Substitutions in a minibinder against a DJ-1/PfpI domain-containing protein

The target is a DJ-1/PfpI domain-containing protein, represented by this sequence: MENKKVAVFLVNGFEEIEAVTPIDLLQRAGINVDTVSITKDNLVESARRMKILADKIIDDIDFSEYDMLILPGGPGVGNYFNSQTLLDNVLKFSKDNENKKIAAICAAPTVLSSLGILEGKNAVCFPACENELVKGKAVLGKDRAVTDGNVITSRSAGTALDFAFEIISELLEKKEAEKIADEIVYK

The starting minibinder is: QEDYPSLVDRAKAFYMRILKGMKAYAKEEGSQAPEDEFRFTAEAMKRLGGENVDAEAIDELLAS

Predicted starting complex, target first:
């Protein structure tokens, strides 16, 4: 049994579908998932007023234990900039192409773009945010989810399943993603 | 990266760039769904962004 471990970061204003989908599907695939608040408070409010108690706060995690950092989108994506610790480690993960991965969806890829991570990479994001990727010199696409090197990006709540399947494929194997897709009656 | 404004100032600038982009996108598309998403996002940012947003500037954007 493969023991992959990921951190899903939650900010106030996170998009529910984009966060919960990978949390759910990755655990079905046997991947260890921590939800991590970027503040000192475990309680995080979503864009549409759900309140979720994160497993951990960012000050209490050891980033070296994770294979992937996952950034959901939502109206709250600007709040990621409140944590220099998160930004530093996202950049560090981006540079460790052999051992670490990053995934971001919707508006969250613009955070990666602002850090220079997407320069020259095939990437997607929420349609209204595409100019931010272009400013960061990404090779902008329209695929529902795309992997380039160790970075996975996806577009919106409507592609959250594709995002999770792409993550599972990259952390484990494509056949594991297909197994989960069958189990949840994706097709 | 070397010459960052404060984290709050960077977040405020980021939020405004995103909202302006969403507004422009909604105008180009000319349909209701992008407009509804822009307005929901602006209101959610005001509610959930704390000191990271300039609520008055967002209100001006919503009104213009």
């Amino acid at each position: 049994m493969e023991n992959k471990k990921v951190a899903v970061f939650l900010v106030n204003g996170f998009e529910e579908i984009e966060a919960v989908t990978p949390i759910d599907l990755l655990q079905r695939a046997g991947i260890n998932v921590d939800t991590v608040s970027i503040t000192k408070d475990n309680l995080v409010e979503s864009a549409r007023r759900m309140k979720i108690l994160a497993d951990k706060i960012i000050d209490d995690i050891d980033f070296s234990e994770y294979d992937m950092l996952i950034l959901p989108g939502g109206p709250g994506v600007g709040n990621y900039f409140n944590s220099q610790t998160l930004l530093d480690n996202v950049l560090k993960f981006s540079k460790d192409n052999e051992n670490k991965k990053i995934a971001a969806i919707c508006a969250a890829p613009t955070v990666l773009s602002s850090l220079g991570i997407l320069e020259g990479k095939n990437a997607v994001c929420f349609p209204a945010c595409e100019n931010e990727l272009v400013k960061g010199k990404a090779v902008l696409g329209k695929d529902r989810a795309v992997t380039d090197g160790n970075v996975i990006t996806s577009r919106s709540a409507g592609t959250a399943l594709d995002f999770a399947f792409e993550i599972i494929s990259e952390l484990l194997e494509k056949k594991e993603a297909e197994k989960i897709a069958d189990e949840i009656v994706y097709k | 990266q070397e010459d960052y404004p404060s984290l709050v100032d960077r977040a405020k600038a980021f939020y405004m760039r995103i909202l302006k982009g969403m507004k422009a996108y909604a105008k180009e598309e000319g349909s209701q769904a992008p407009e509804d998403e822009f307005r929901f996002t602006a209101e959610a940012m005001k509610r959930l962004g704390g000191e990271n947003v300039d609520a008055e500037a967002i209100d001006e954007l919503l009104a213009s």

All structures and binding effects described here are predictions, not measurements.

The first design combines R17M and M45R. In the starting binder, R17 forms a salt bridge with target E132 near target K135, while M45 rests on target P75. Is the pair predicted to enhance affinity, reduce it or leave it alone? To reduce it greatly. No reliable bound arrangement emerges, so contacts cannot show which substitution is responsible. The starting binder remains the current lead.

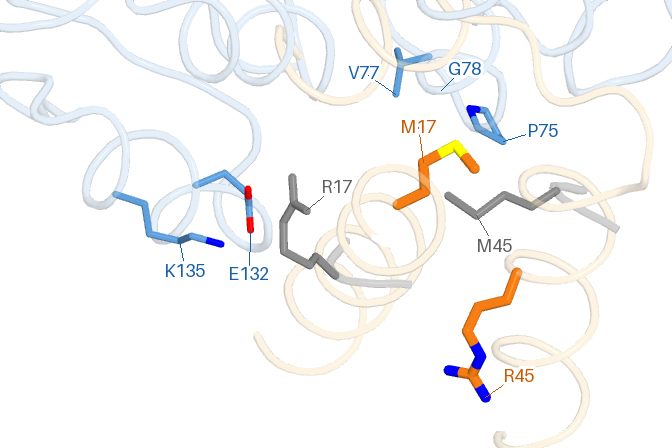
R17M and M45R are laid onto the starting pose, with old side chains gray, new ones orange, and target residues including P75, E132 and K135 blue. These views use one predicted model apiece and draw its polar contacts as dashes; the text counts only contacts that most of the models share.

Q1M changes a binder loop residue with no stable contact, and L48Y replaces a helix 2 leucine lying against target N12, G13 and E45. Is it true that together they would impair recognition? Not true; predicted recognition improves. M1 meets target L115, while Y48 keeps the leucine's contacts, reaches target S46 and A47, and hydrogen-bonds to E45 and the S46 backbone. Binder R10 and R47 lose some polar contacts. Neither substitution can be credited alone, and both enter the current lead.

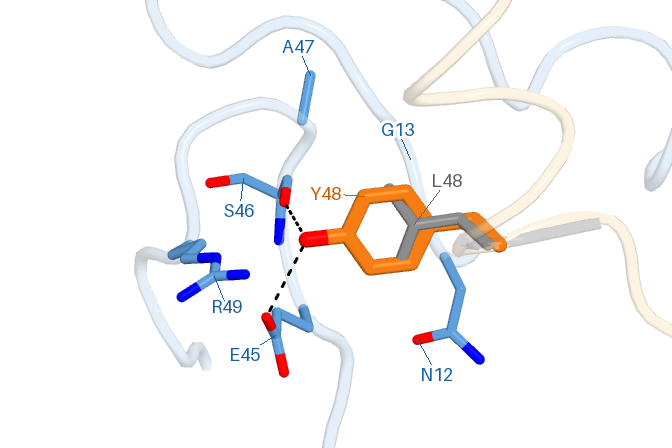
L48Y is shown with target N12, G13, E45, S46 and A47.

Binder loop residue N52 hydrogen-bonds to target N79 and N82. With N52Q, the design binds less well than the current lead: true or false? True, it is predicted to bind less well and is set aside. Q52 holds N82 but loses N79, and binder Y15 loses target G76. The shorter amide probably fits the two target asparagines better.

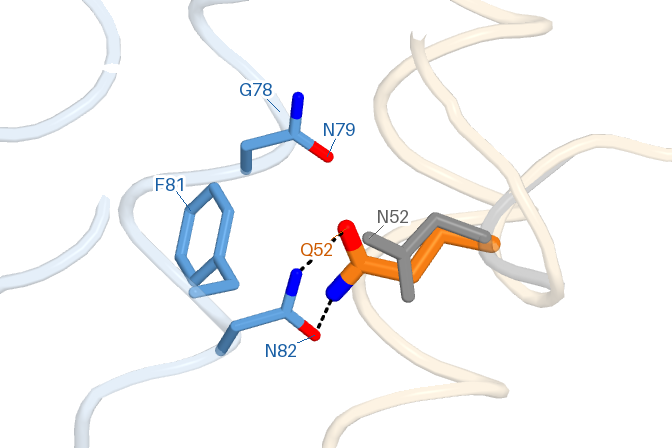
N52Q is shown beside target N79 and N82.

E2D alters a binder loop residue that grazes target K135, and F14Q replaces a helix 1 ring nestled among target V77, G78, F81, T110 and V111. Is binding better after both, or not? Not better; it is computed to be worse, and neither is kept. D2 has no lasting contact. Q14 retains only F81 and a hydrogen bond to T110, while binder I18 loses target T110 and E132. Lost nonpolar packing is the likely cause, though E2D may contribute.

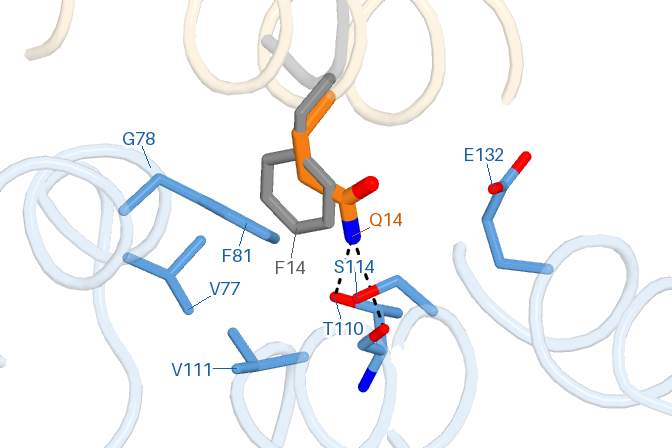
F14Q is shown among target V77, G78, F81, T110 and V111.

The next design pairs R10K with F14L, changing two helix 1 residues that both touch target F81. Does it lose affinity? No, predicted affinity is roughly preserved, and the current lead stands. K10 has no stable partner, L14 touches target F81 and E132, and binder A11 gains target G78 and F81. This suggests that a smaller side chain can serve at position 14 if it stays nonpolar.

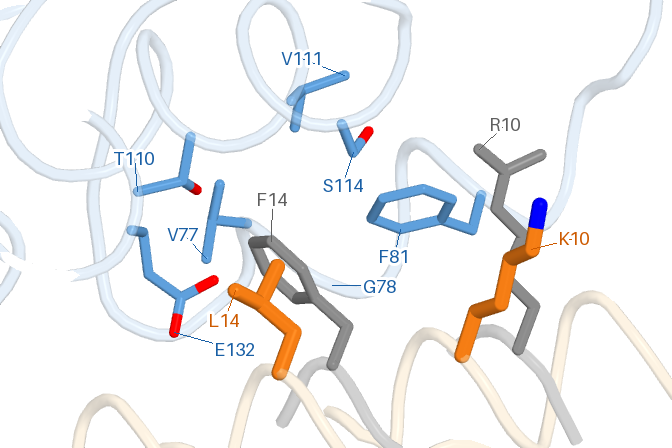
R10K and F14L are shown with target V77, G78, F81, T110, S114 and E132.

R10Y puts an aromatic ring in place of the same arginine beside target F81. Should it be considered a gain-of-binding substitution? Yes, it gains predicted binding and joins the current lead. Y10 lies against target F81 and S114 and hydrogen-bonds to the serine, while binder M1 and A11 also reach F81. Tyrosine plausibly suits this spot by offering a ring to one neighbour and a hydroxyl to the other.

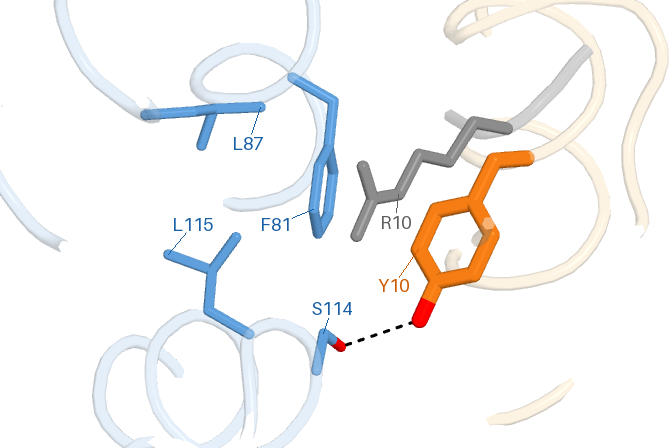
R10Y is shown with target F81, L87, S114 and L115.

Y48E replaces the binder tyrosine that spans target N12, G13 and E45 through A47. Is it affinity-enhancing, affinity-reducing or affinity-neutral? About neutral in the prediction, so Y48 stays. E48 still touches N12, G13 and E45, despite sharing the last one's negative charge, and its backbone still bonds to target N79. The tyrosine's extra contacts appear dispensable.

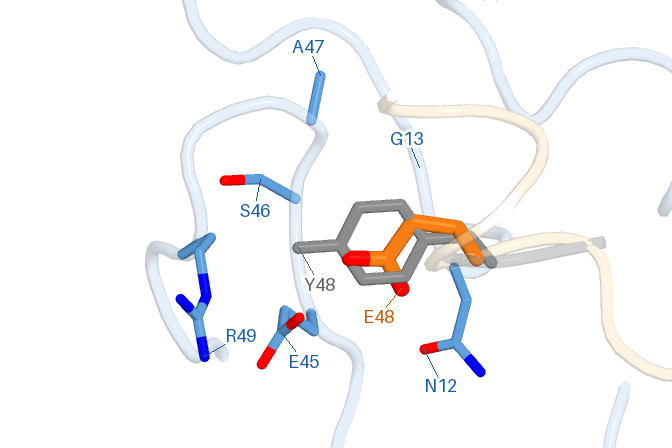
Y48E is shown with target N12, G13, E45, S46 and A47.

On helix 1, binder I18 sits against target C129 and E132. Is it true that I18H would impair recognition? Not true; modelled recognition stays about steady. H18 keeps C129 but not E132, so this site seems to tolerate a more polar side chain. The current lead keeps isoleucine.

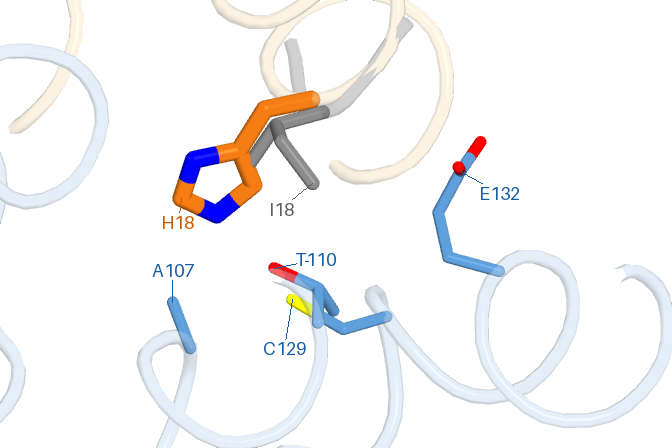
I18H is shown with target A107, T110, C129 and E132.

Farther along that helix, Y25 covers target P127 and A128. With Y25L, the binder no longer binds as well: true or false? False; it is expected to bind about as well. Leucine covers the same residues and binder M22 gains target F126, suggesting that this patch needs no aromatic ring. The current lead is unchanged.

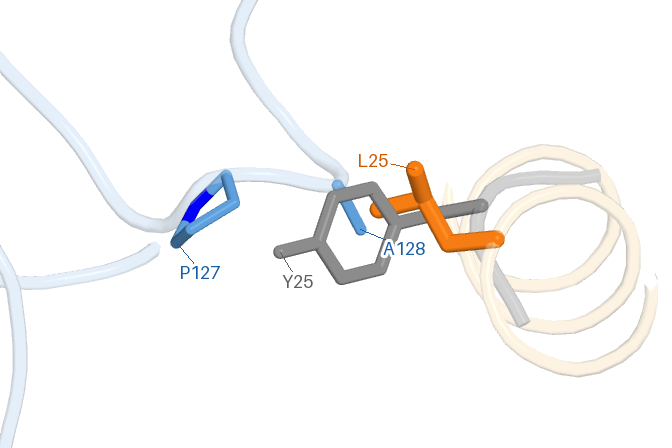
Y25L is shown beside target P127 and A128.

A44P replaces a small helix 2 residue resting on target P75. Is binding better afterward, or not? Not better; predicted binding is far worse, and alanine stays. P44 touches target P75 and A47, but binder Y15 loses its hydrogen bonds to target N79, and binder L7 leaves target L87. Proline lacks the backbone hydrogen that helices use for bonding, so it may distort helix 2 and shift the wider interface.

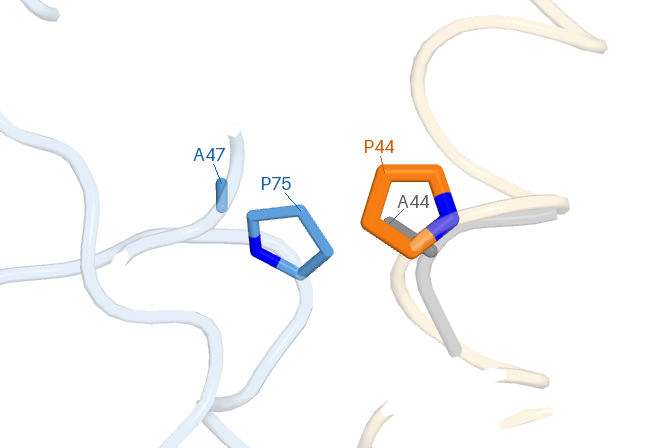
A44P is shown with target A47 and P75.

Binder Y15, on helix 1, leans on target G78 and hydrogen-bonds to the N79 side chain and the backbone of G76, G78 and N79. Does the Y15A design lose affinity? No, computed affinity is about the same, although A15 makes no stable contact. Perhaps those hydrogen bonds only repay the cost of taking polar groups out of water. The substitution is not carried forward.

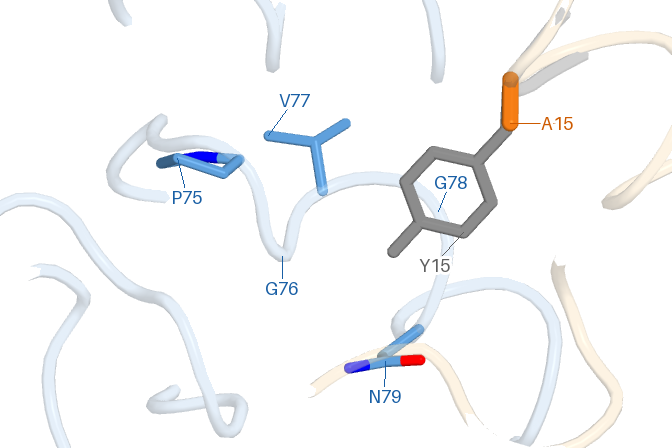
Y15A is shown beside target P75 through N79.

Y15N exchanges that same tyrosine, with its bonds to target G76, G78 and N79, for a short amide. Should this count as a gain-of-binding design? Yes, it is predicted to gain binding and becomes the current lead. N15 only brushes G78. Binder F40 gains target P75 as M45 loses it, and binder I18 loses target E132. These contacts do not explain the gain, and the alanine result argues that removing bulk is not enough.

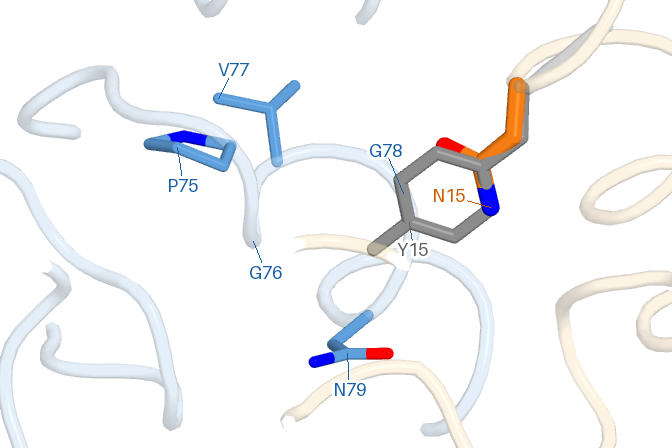
Y15N is shown beside target P75 through N79.

R17M now comes alone, removing helix 1's salt bridge to target E132 and a positive charge near target K135. Does it enhance affinity, reduce it or prove neutral? It is predicted to be about neutral, so R17 stays. M17 still lies against E132, and binder M45 regains target P75. This points to M45R, a charge placed against a nonpolar ring, as the likelier problem in the first design, although the surrounding sequence has since changed.

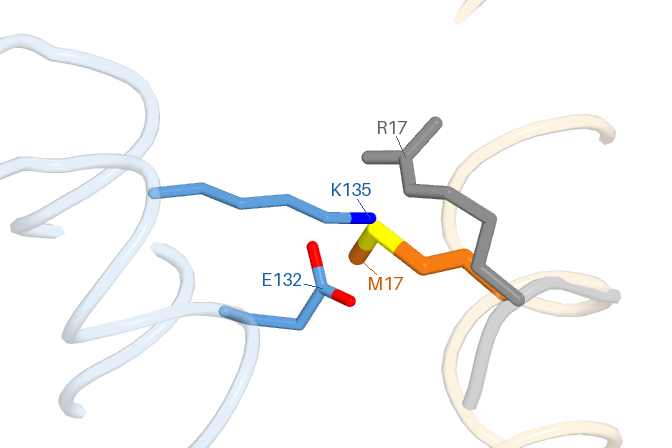
R17M is shown with target E132 and K135.

Y48L restores the starting leucine in place of the tyrosine that hydrogen-bonds to target E45 and S46. Is it true that this would impair recognition? Not true; predicted recognition holds about level, and the current lead keeps Y48. L48 retains target N12, G13, E45 and N79, while binder R47 regains a bond to the target A47 backbone. The earlier paired gain may therefore owe something to Q1M, which is not tested alone.

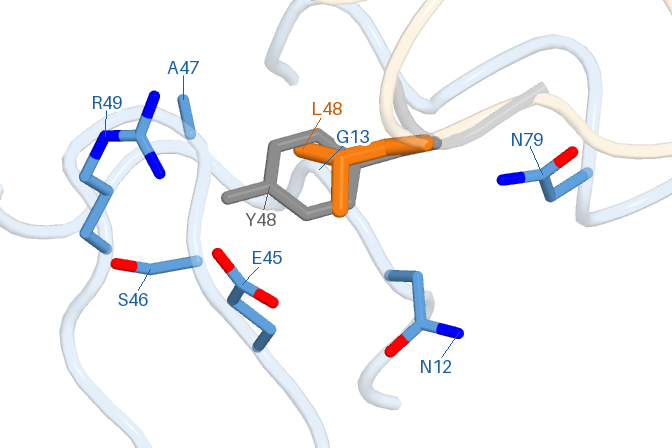
Y48L is shown with target N12, G13, E45, S46 and N79.

Y25E replaces the binder ring on target P127 and A128, while G49Y enlarges a helix 2 glycine that scarcely reaches target N79. With both, the design binds less well than the current lead: true or false? True, modelled binding is far weaker, and both are dropped. E25 only skims its patch. Y49 makes new contacts along target P75 through N79, but binder F40 loses P75 and N52 loses N79. Charge on a nonpolar patch, crowding by the new ring, or both could be responsible.

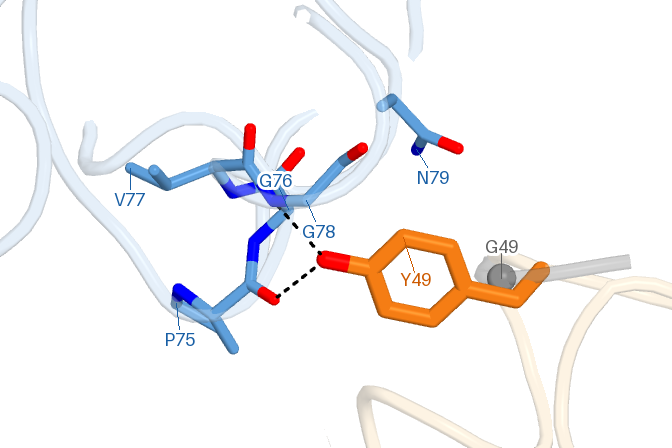
G49Y is shown beside target P75 through N79.

The best design overall carries Q1M, R10Y, Y15N and L48Y. It has a confidently modelled interface and is predicted to bind far better than the start. Its sequence is: MEDYPSLVDYAKAFNMRILKGMKAYAKEEGSQAPEDEFRFTAEAMKRYGGENVDAEAIDELLAS

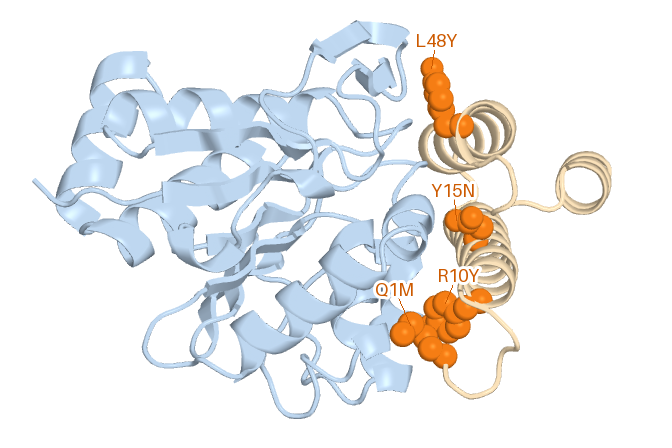
The final complex shows the target in pale blue and the binder in pale orange, with side chains that differ from the start as orange spheres.

On binder helix 1, the predictions favor tyrosine at position 10 against target F81 and S114, a nonpolar residue at 14 beside F81, and asparagine at 15 near target G78. Tyrosine or leucine serves at binder position 25, over target P127 and A128, while position 17 accepts arginine or methionine and 18 accepts isoleucine or histidine.

On helix 2 and the loop after it, they favor keeping A44 and probably M45 near target P75, and N52 bridging target N79 and N82. Binder position 48 accepts tyrosine, leucine or glutamate. The predictions disfavor proline at 44 and glutamine at 52. Less certainly, because each comes with a second substitution, they also argue against glutamine at 14, glutamate at 25, arginine at 45 and tyrosine at 49.